# Sequence changes in a minibinder for a rhodanese-like domain

The target is a rhodanese-like domain-containing protein from Myxococcota.

Target sequence: MRSSSPRVPRRAFVAGALSVALAACKKGDDTATEASIGPLLAPSALAARVDDIKGGKVAVLYVGPDALFGRGHVPGARNVGAVDSEGGRRALSEELAAIPAETDIVLYCGCCPVRSCPNIRPASAALRKLGRANAHVLDLPTRFSTDWSDKGYPVERS

Starting minibinder sequence, the first parent sequence: MEELKRELRRLIRRLERESDSEAADELIRIMRKYRDDFKNPFVIEQVREFLEEPNPSEFNAFEFVVYLLTMLEKQ

Modelled complex:
């Protein structure tokens, strides 16, 4: 006589405390930044394409402070300047008129962390209005010196 | 706040014309004098990191002056 007593309680639906640290990762992070500035491009990826910049397959648009451009910039970058005024938006429009529709566009400002730079969002918004919504933004999390020059990537001066 | 921005603009104009071996010391003096004007936590952390660097170069000081002024003008 075998009494089968399934002593196994079905109590395994405590799936786990989902202490979603997600809030910490999401709240201060990339999600809002990527939605407002567009897709990011790693510095190493752009550095590998310097010949494409010089050959016109990639157009790099500098939208940061003038004072830093002449002291060091991505090779072949075009100094557009800040795009937060009518003059700045007109300057961007004029630069784009000379750039073929198939050319890849990369924005950067360099003074500031990309997520905190006041110049990137206006420039990205202007590019979307001008039909270039798929432009990338160079991911400089600290500053141009830290994330580009000090990595040993090529630097042009003017 | 406006005094801080004026001091940073003056330092930028000097550095645009010529190198200045005293640039880092002057920037440090400005940041310490006006430390209560920095409100953005991100900027406060960057200032702290800069002040901990033992011998910042003139280029790094110039870049940081431009960074600070840019962030302050957009606050």
């Amino acid at each position: 006589m075998r009494s089968s007593s399934p002593r196994v309680p079905r109590r395994a639906f405590v799936a786990g405390a989902l202490s979603v640290a997600l809030a910490a990762c999401k709240k201060g992070d990339d999600t809002a930044t990527e939605a407002s500035i567009g897709p990011l491009l790693a510095p190493s990826a752009l550095a590998a394409r310097v010949d494409d910049i010089k050959g016109g397959k990639v157009a790099v648009l500098y939208v940061g402070p003038d004072a830093l451009f002449g002291r060091g910039h991505v090779p072949g970058a075009r100094n557009v300047g800040a795009v937060d005024s009518e003059g700045g938006r007109r300057a961007l429009s004029e630069e784009l008129a000379a750039i073929p529709a198939e050319t890849d566009i990369v924005l950067y400002c360099g003074c500031c962390p990309v997520r905190s730079c006041p110049n990137i969002r206006p420039a990205s918004a202007a590019l979307r209005k001008l039909g270039r919504a798929n432009a990338h933004v160079l991911d400089l999390p600290t500053r141009f010196s830290t994330d580009w020059s000090d990595k040993g990537y090529p630097v042009e001066r003017s | 706040m406006e005094e801080l921005k004026r001091e940073l603009r003056r330092l930028i104009r000097r550095l645009e014309r010529e190198s200045d071996s005293e640039a880092a010391d002057e920037l440090i003096r400005i940041m310490r004098k006006y430390r209560d004007d920095f409100k953005n936590p991100f900027v406060i952390e960057q200032v702290r990191e800069f002040l901990e660097e033992p011998n910042p170069s003139e280029f790094n000081a110039f870049e940081f002056v431009v960074y600070l002024l840019t962030m302050l003008e957009k606050q």

Every structure and outcome below is computed, not measured: the predictions of binding come from a model's own score for the interface.

1. Candidate 1 carried the replacements E16A and E63D. In the parent sequence, E16 on helix 1 only grazed target A67 and R71. E63 on helix 4 did far more: it lay against target L68, R143 and S145, formed a salt bridge with R143, and hydrogen-bonded to both the side chain and the backbone of S145. The pair was predicted to strongly destabilize the complex, so the parent sequence was kept. The model gave no clear placement for either new residue. Aspartate keeps the negative charge of glutamate on a shorter side chain, but without a reliable pose the contacts cannot explain the result.

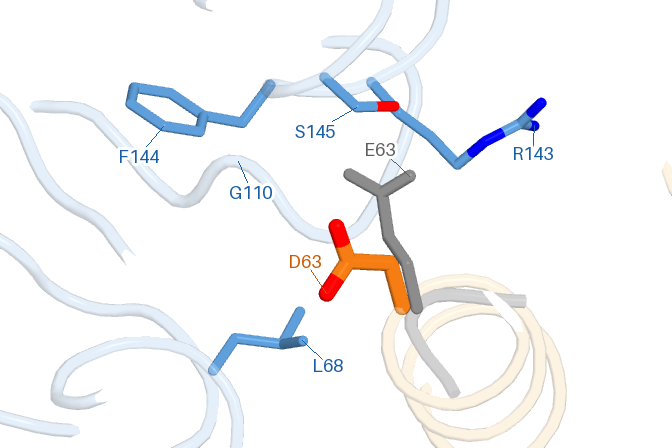
Close-up of E63D, laid onto the earlier design's pose, with the old side chain in gray, the new one in orange and target residues L68, G110, R143, F144 and S145 in blue. Here and below, any dashes link polar atoms that lie close in one sampled model; the text goes by what most predictions agree on, which may be fewer bonds.

2. Candidate 2 combined T70F and M71N, neighbors on helix 4. T70 rested against target C111, C112 and P118, while M71 made only slight contact with target C112, S116 and P118. Together the replacements were predicted to destabilize the complex, and neither was kept. Again the model offered no dependable position for the new side chains. Phenylalanine is much larger than threonine, and asparagine is more polar than methionine, so either could have fitted poorly, but the prediction does not show which mattered.

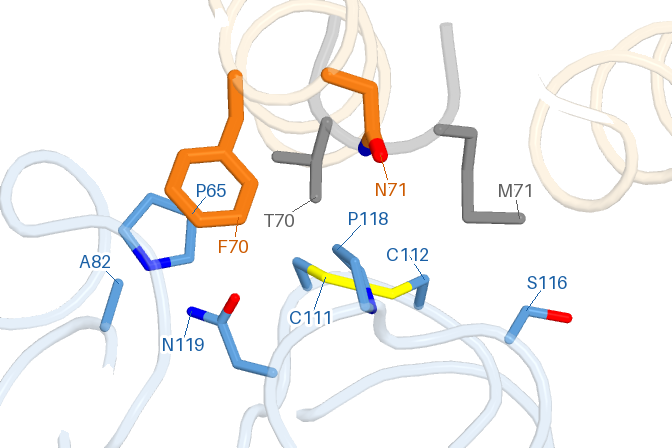
Close-up of T70F and M71N beside target residues P65, A82, C111, C112, S116, P118 and N119.

3. Candidate 3 paired F42K on helix 3 with Y67F on helix 4. F42 sat against target S116, and Y67 covered target C111, C112 and P113. This pair was predicted to destabilize the complex, leaving the parent sequence unchanged. K42 came near target R121, and F67 kept its contact with C111 and C112 but not P113. The whole pose shifted: E18 gained a salt bridge with target R157, while E63 lost its own with target R143. Repulsion between two positive charges, K42 and R121, is a likely contributor.

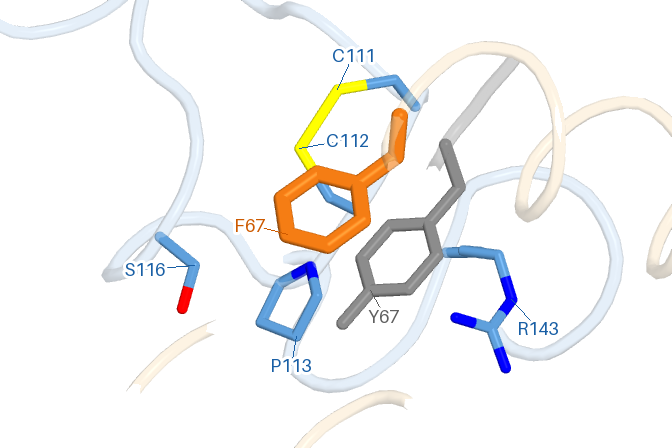
Close-up of Y67F beside target residues C111, C112, P113, S116 and R143.

4. Candidate 4 brought in F42L and Q46W, both on helix 3. F42 touched target S116, and Q46 hydrogen-bonded to target R143. The prediction was that the two would destabilize the complex, so they were dropped. L42 still met S116, but W46 only brushed R143. Elsewhere, E63 lost its salt bridge with R143 and T70 its contact with target P118, although Y67 gained a hydrogen bond to the backbone of target G110. Tryptophan is bulkier than glutamine and lacks its amide group, which may be why the link to R143 was lost.

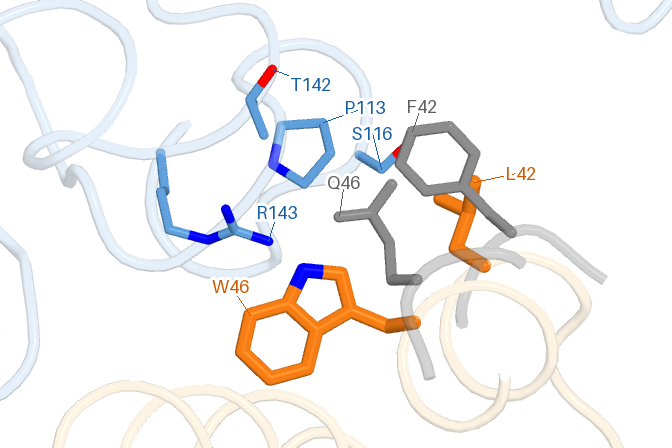
Close-up of Q46W and F42L beside target residues P113, S116, T142 and R143.

5. Candidate 5 changed two aromatic residues on helix 4, with F62W and F64W. F62 lay against target A67 and R71, and F64 against target R143. Predicted to destabilize the complex, the pair was not carried forward. Yet the new residues made good contacts themselves: W62 touched A67, L68 and R71 and hydrogen-bonded to the backbone of A67, while W64 stayed on R143. The losses fell on their neighbors, as Q46 and E63 both gave up their polar links to R143. The extra bulk of two tryptophans may have disturbed that polar cluster.

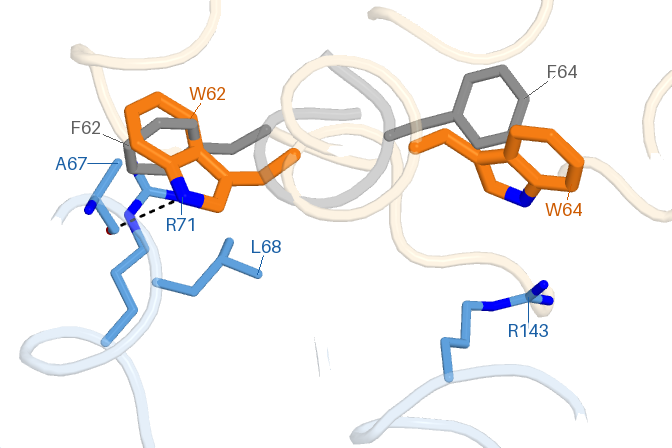
Close-up of F62W and F64W beside target residues A67, L68, R71 and R143.

6. Candidate 6 held L15Q on helix 1 and E63I on helix 4. The backbone of L15 hydrogen-bonded to target R71. E63 had its salt bridge with target R143, its hydrogen bonds to target S145, and contact with target L68. These replacements were predicted to destabilize the complex, and the parent sequence stood. The model could not place either new residue with confidence, so no new contacts can be described. Isoleucine has no charge to offer R143, a plausible reason for the loss, though L15Q changed at the same time.

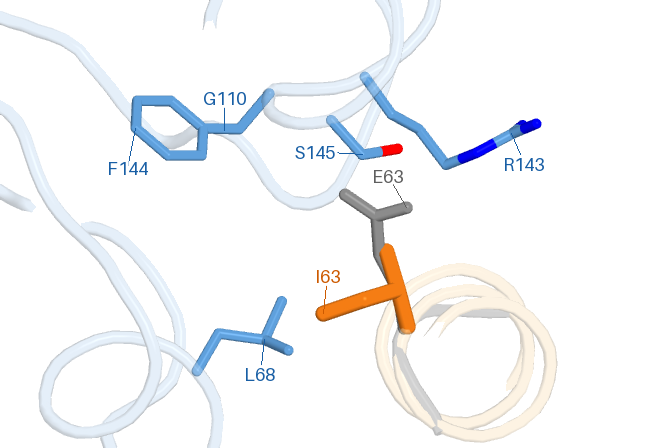
Close-up of E63I, laid onto the earlier design's pose, beside target residues L68, G110, R143, F144 and S145.

7. Candidate 7 joined F42V on helix 3 to Y67F on helix 4. As before, F42 rested on target S116, and Y67 on target C111, C112 and P113. The pair was predicted to strongly stabilize the complex, and both replacements entered the parent sequence. V42 touched P113 as well as S116, and F67 held all three of its earlier contacts while adding target R143. Candidate 3 also contained Y67F, so the difference between the two lies at position 42, where small, uncharged valine appears to suit the site better than lysine. How much Y67F contributed is not isolated.

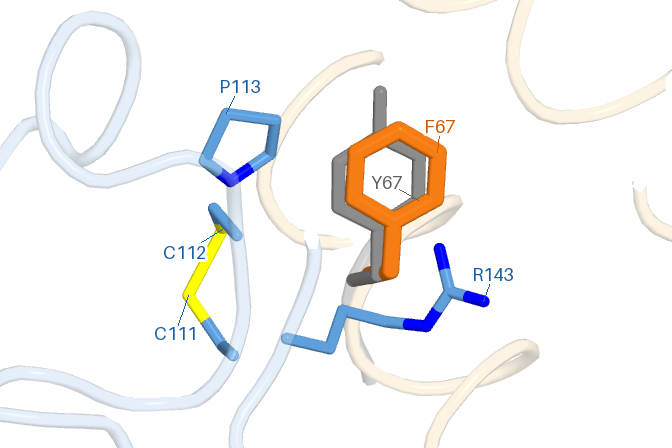
Close-up of Y67F beside target residues C111, C112, P113 and R143.

8. Candidate 8 enlarged two helix 4 residues through F62W and V66Y. F62 now lay against target A67, L68 and R71, and V66 against target P65 and L68. The change was predicted to destabilize the complex, so the parent sequence remained in place. W62 lost A67, whereas Y66 picked it up. N60 gained a hydrogen bond to target S145, but F67 no longer touched target C111. The larger rings may have crowded this surface, trading one contact for another without a net gain.

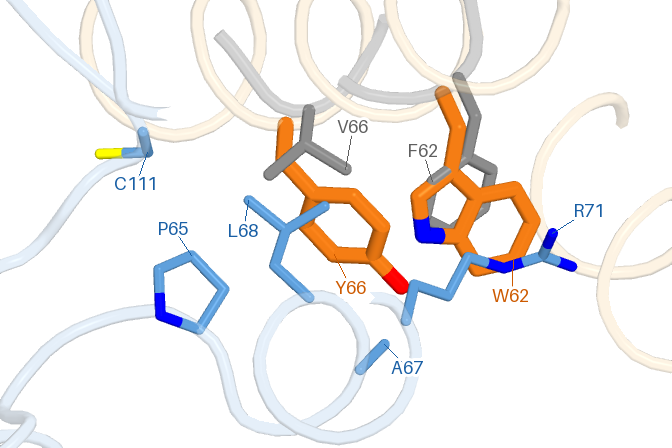
Close-up of V66Y and F62W beside target residues P65, A67, L68, R71 and C111.

9. Candidate 9 introduced two acids, Q46E on helix 3 and F62D on helix 4. Q46 hydrogen-bonded to target R143, and F62 covered target A67, L68 and R71. Despite the opposite charges now facing the target's arginines, the pair was predicted to destabilize the complex and was set aside. E46 did form a salt bridge with R143, and D62 one with R71. However, D62 no longer reached A67 or L68, the pose moved, and the backbone hydrogen bond from L15 to R71 disappeared. The lost nonpolar contact probably outweighed the new charge pairs.

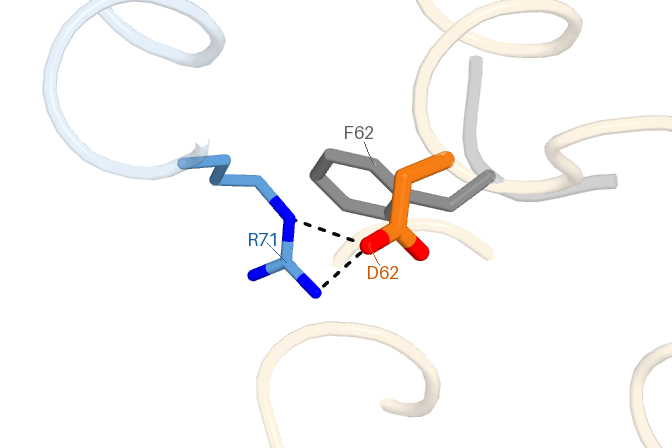
Close-up of F62D beside target residue R71, with the old binder laid onto the new pose.

10. Candidate 10 included E53M, in a loop, and K74H, near the end of helix 4. E53 had no lasting contact with the target, and K74 rested against target P118. Together they were predicted to stabilize the complex, and both became part of the parent sequence. The listed contacts hardly changed: M53 still had no lasting contact, and H74 still lay on P118. They therefore do not explain the gain, nor do they show which replacement was responsible.

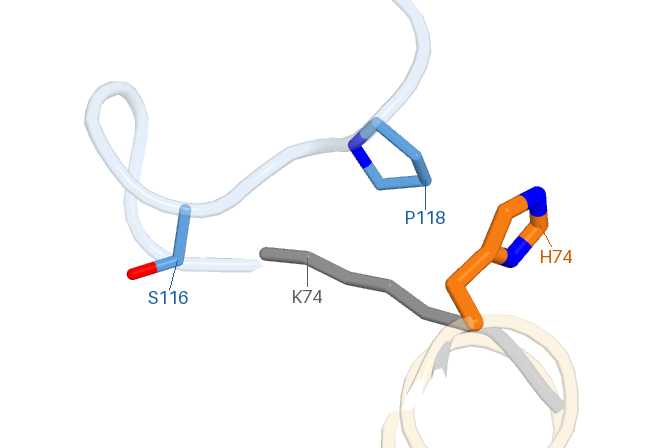
Close-up of K74H beside target residues S116 and P118.

11. Candidate 11 tested L15I on helix 1 with T70V on helix 4. In this parent sequence L15 only skimmed target R71, while T70 lay against target C111, C112 and P118. The pair was predicted neither to stabilize nor to destabilize the complex to any notable degree, and the parent sequence was retained. Both new residues repeated the contacts of the old ones. That fits the chemistry, since leucine and isoleucine are both nonpolar and similar in size, and valine is close to threonine in size.

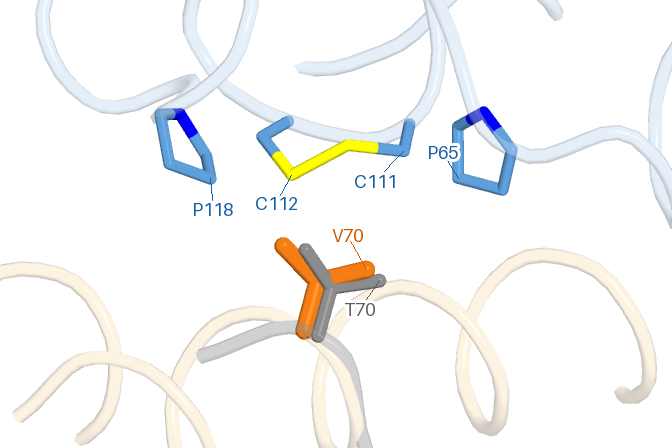
Close-up of T70V beside target residues P65, C111, C112 and P118.

12. Candidate 12 placed two aspartates on helix 4, F59D and E63D. F59 barely met target R143. E63 held target R143 by a salt bridge and S145 by hydrogen bonds, and also touched target L68. The complex was predicted to be stabilized, and both replacements were carried forward. D59 formed a salt bridge with target R71, joined by a new one from E58, and D63 preserved every contact of E63. N60 gained a hydrogen bond to S145, though V42 lost P113 and M71 lost target C112. Added negative charge near R71 is a likely reason, but the two edits were not separated.

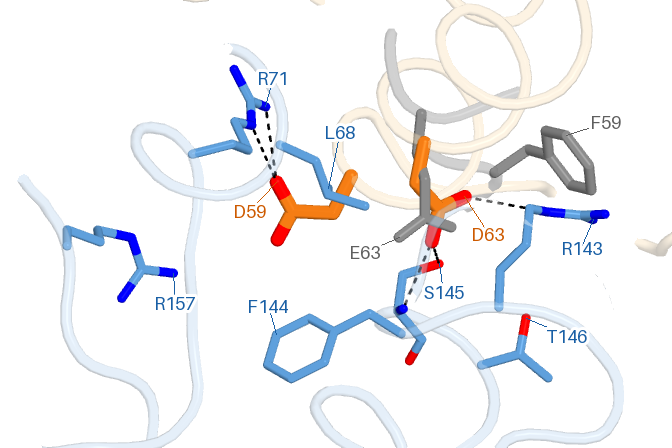
Close-up of E63D and F59D beside target residues L68, R71, R143, F144, S145, T146 and R157.

13. Candidate 13 contained D59Y and V66F, again on helix 4. D59 formed a salt bridge with target R71, and V66 lay against target P65 and L68. The two were predicted to strongly destabilize the complex, and the parent sequence was left alone. F66 actually gained contact with target A67, but Y59 found no lasting partner. The salt bridge from E58 to R71 and the backbone hydrogen bond from L15 to R71 also vanished. Tyrosine normally carries no charge to pair with arginine, which may account for part of the loss.

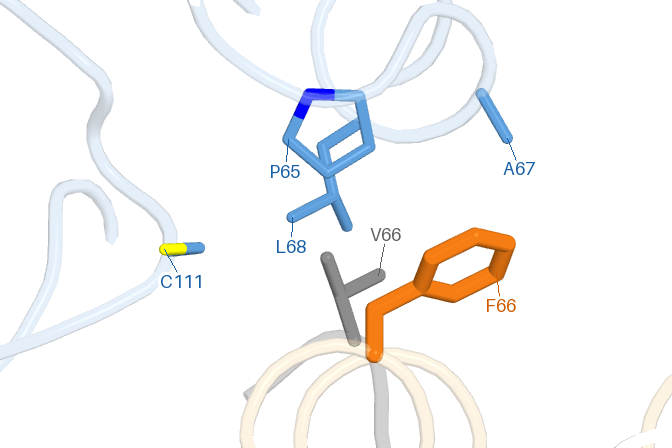
Close-up of V66F beside target residues P65, A67, L68 and C111.

14. Candidate 14 had L15P on helix 1 and F64A on helix 4. The backbone of L15 hydrogen-bonded to target R71, and the ring of F64 lay against target R143. Both were discarded, as the pair was predicted to destabilize the complex. P15 made no lasting contact, and A64 scarcely reached R143, although V42 regained target P113. Alanine is simply much smaller than phenylalanine, so the weaker contact with R143 is unsurprising; how the blame divides between the two positions is unknown.

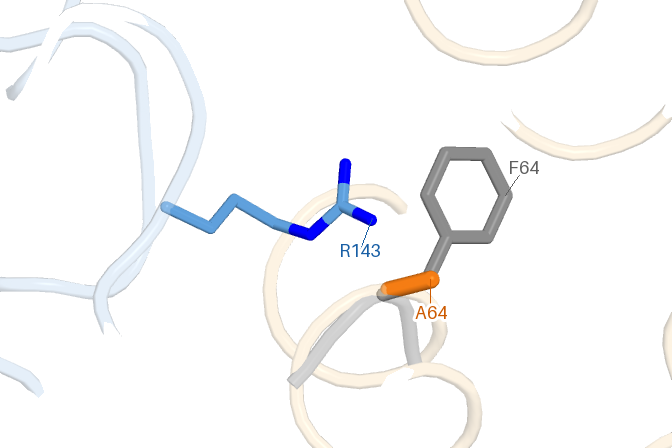
Close-up of F64A beside target residue R143.

15. Candidate 15 combined F62Y and D63P, adjacent on helix 4. F62 covered target A67, L68 and R71, while D63 paired with target R143, hydrogen-bonded to target S145 and touched target L68. The replacements were predicted to destabilize the complex, and the parent sequence was kept. Y62 retained its neighbors and added a hydrogen bond to the backbone of A67. P63, by contrast, touched only S145, and the salt bridge from E58 to R71 was lost too. Proline's side chain has neither charge nor hydrogen-bonding groups, a probable reason for the decline.

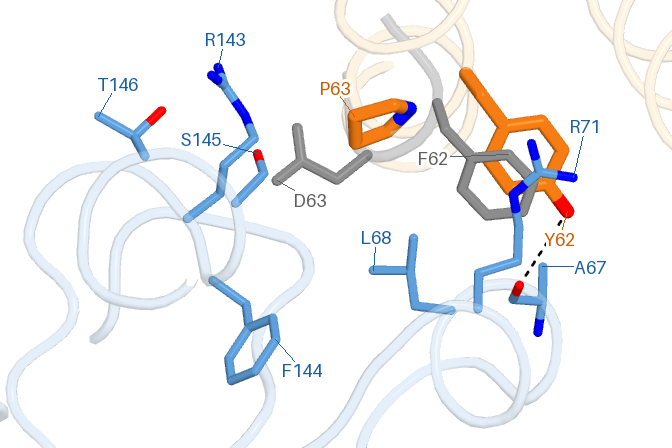
Close-up of D63P and F62Y beside target residues A67, L68, R71, R143, F144, S145 and T146.

16. Candidate 16 replaced two helix 4 aromatics with aliphatic residues, F64M and F67I. F64 lay against target R143, and F67 against target C111, C112, P113 and R143. The prediction was a strongly destabilized complex, so neither went forward. M64 just grazed R143, and I67 kept only C111. Q46 lost its hydrogen bond to R143, and the backbone of L15 lost its own to target R71. New salt bridges from E49 to R143 and D63 to R71 did not compensate. The flat aromatic rings may cover this surface better than aliphatic chains.

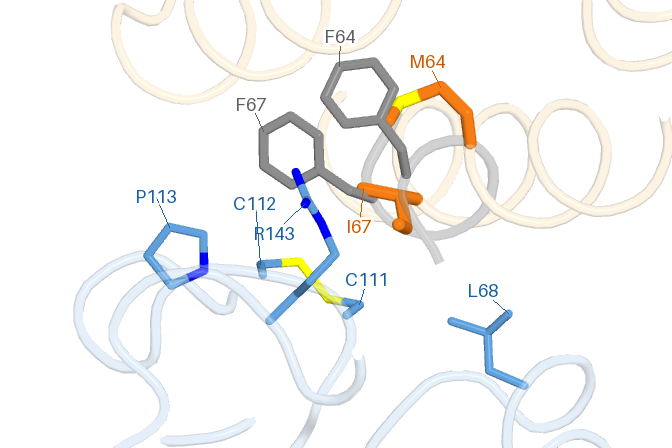
Close-up of F67I and F64M beside target residues L68, C111, C112, P113 and R143.

17. Candidate 17 featured E58M and F67Y on helix 4. E58 formed a salt bridge with target R71, and F67 spanned target C111, C112, P113 and R143. The pair was predicted to strongly destabilize the complex, and the parent sequence did not change. M58 only lightly touched R71, and Y67 lost R143. D63 also lost its salt bridge with R143, despite new hydrogen bonds from N60 to R143 and target T146. Methionine cannot replace glutamate's charge, which probably contributed.

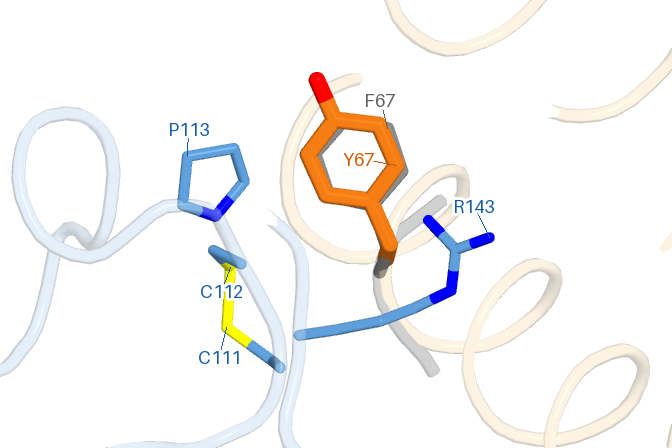
Close-up of F67Y beside target residues C111, C112, P113 and R143.

The best sequence overall was the parent sequence as it stood after candidate 12, with F42V, E53M, F59D, E63D, Y67F and K74H. Compared with the starting minibinder, these six replacements were together predicted to strongly stabilize the complex.

Final minibinder sequence: MEELKRELRRLIRRLERESDSEAADELIRIMRKYRDDFKNPVVIEQVREFLEMPNPSEDNAFDFVVFLLTMLEHQ

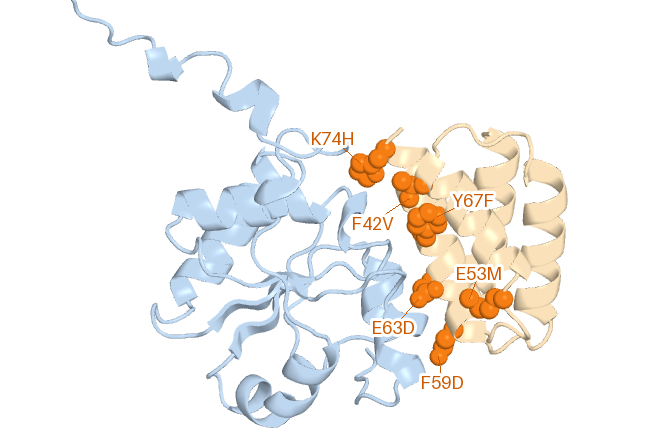
The whole final complex, with the target in pale blue, the binder in pale orange and the side chains that differ from the start shown as orange spheres.

What does this target want from a binder? The predictions favor a helix 4 that is nonpolar where it meets the target's nonpolar patches and acidic where it meets target R71 and R143. F62, F64 and F67 carry much of the nonpolar contact. Every replacement tried at 62 and 64 came with a predicted loss, and so did isoleucine or a return to tyrosine at 67, though always alongside a second edit. Compact valine is favored at 66, where both larger aromatics appeared in weaker candidates. At 70, threonine and valine look interchangeable, while phenylalanine came with a loss.

For charge, the predictions favor acids at 58, 59 and 63. At 63, aspartate appeared in both a much weaker and a stronger candidate, so its advantage over glutamate remains uncertain; isoleucine and proline came only with losses. On helix 3, valine is favored over lysine at 42, and glutamine suits 46 better than tryptophan or glutamate appeared to. Histidine at 74 is compatible with contact to target P118 and a hydrogen bond to target D84, but its own contribution is unproven. On helix 1, L15 contributes through its backbone; isoleucine was tolerated there, while glutamine and proline accompanied losses.

What the predictions advise against is positive charge near target R121, loss of the acids facing R71 and R143, and added bulk on helix 4 that gains one contact at its neighbors' expense. A new salt bridge alone is no guarantee of a better predicted complex.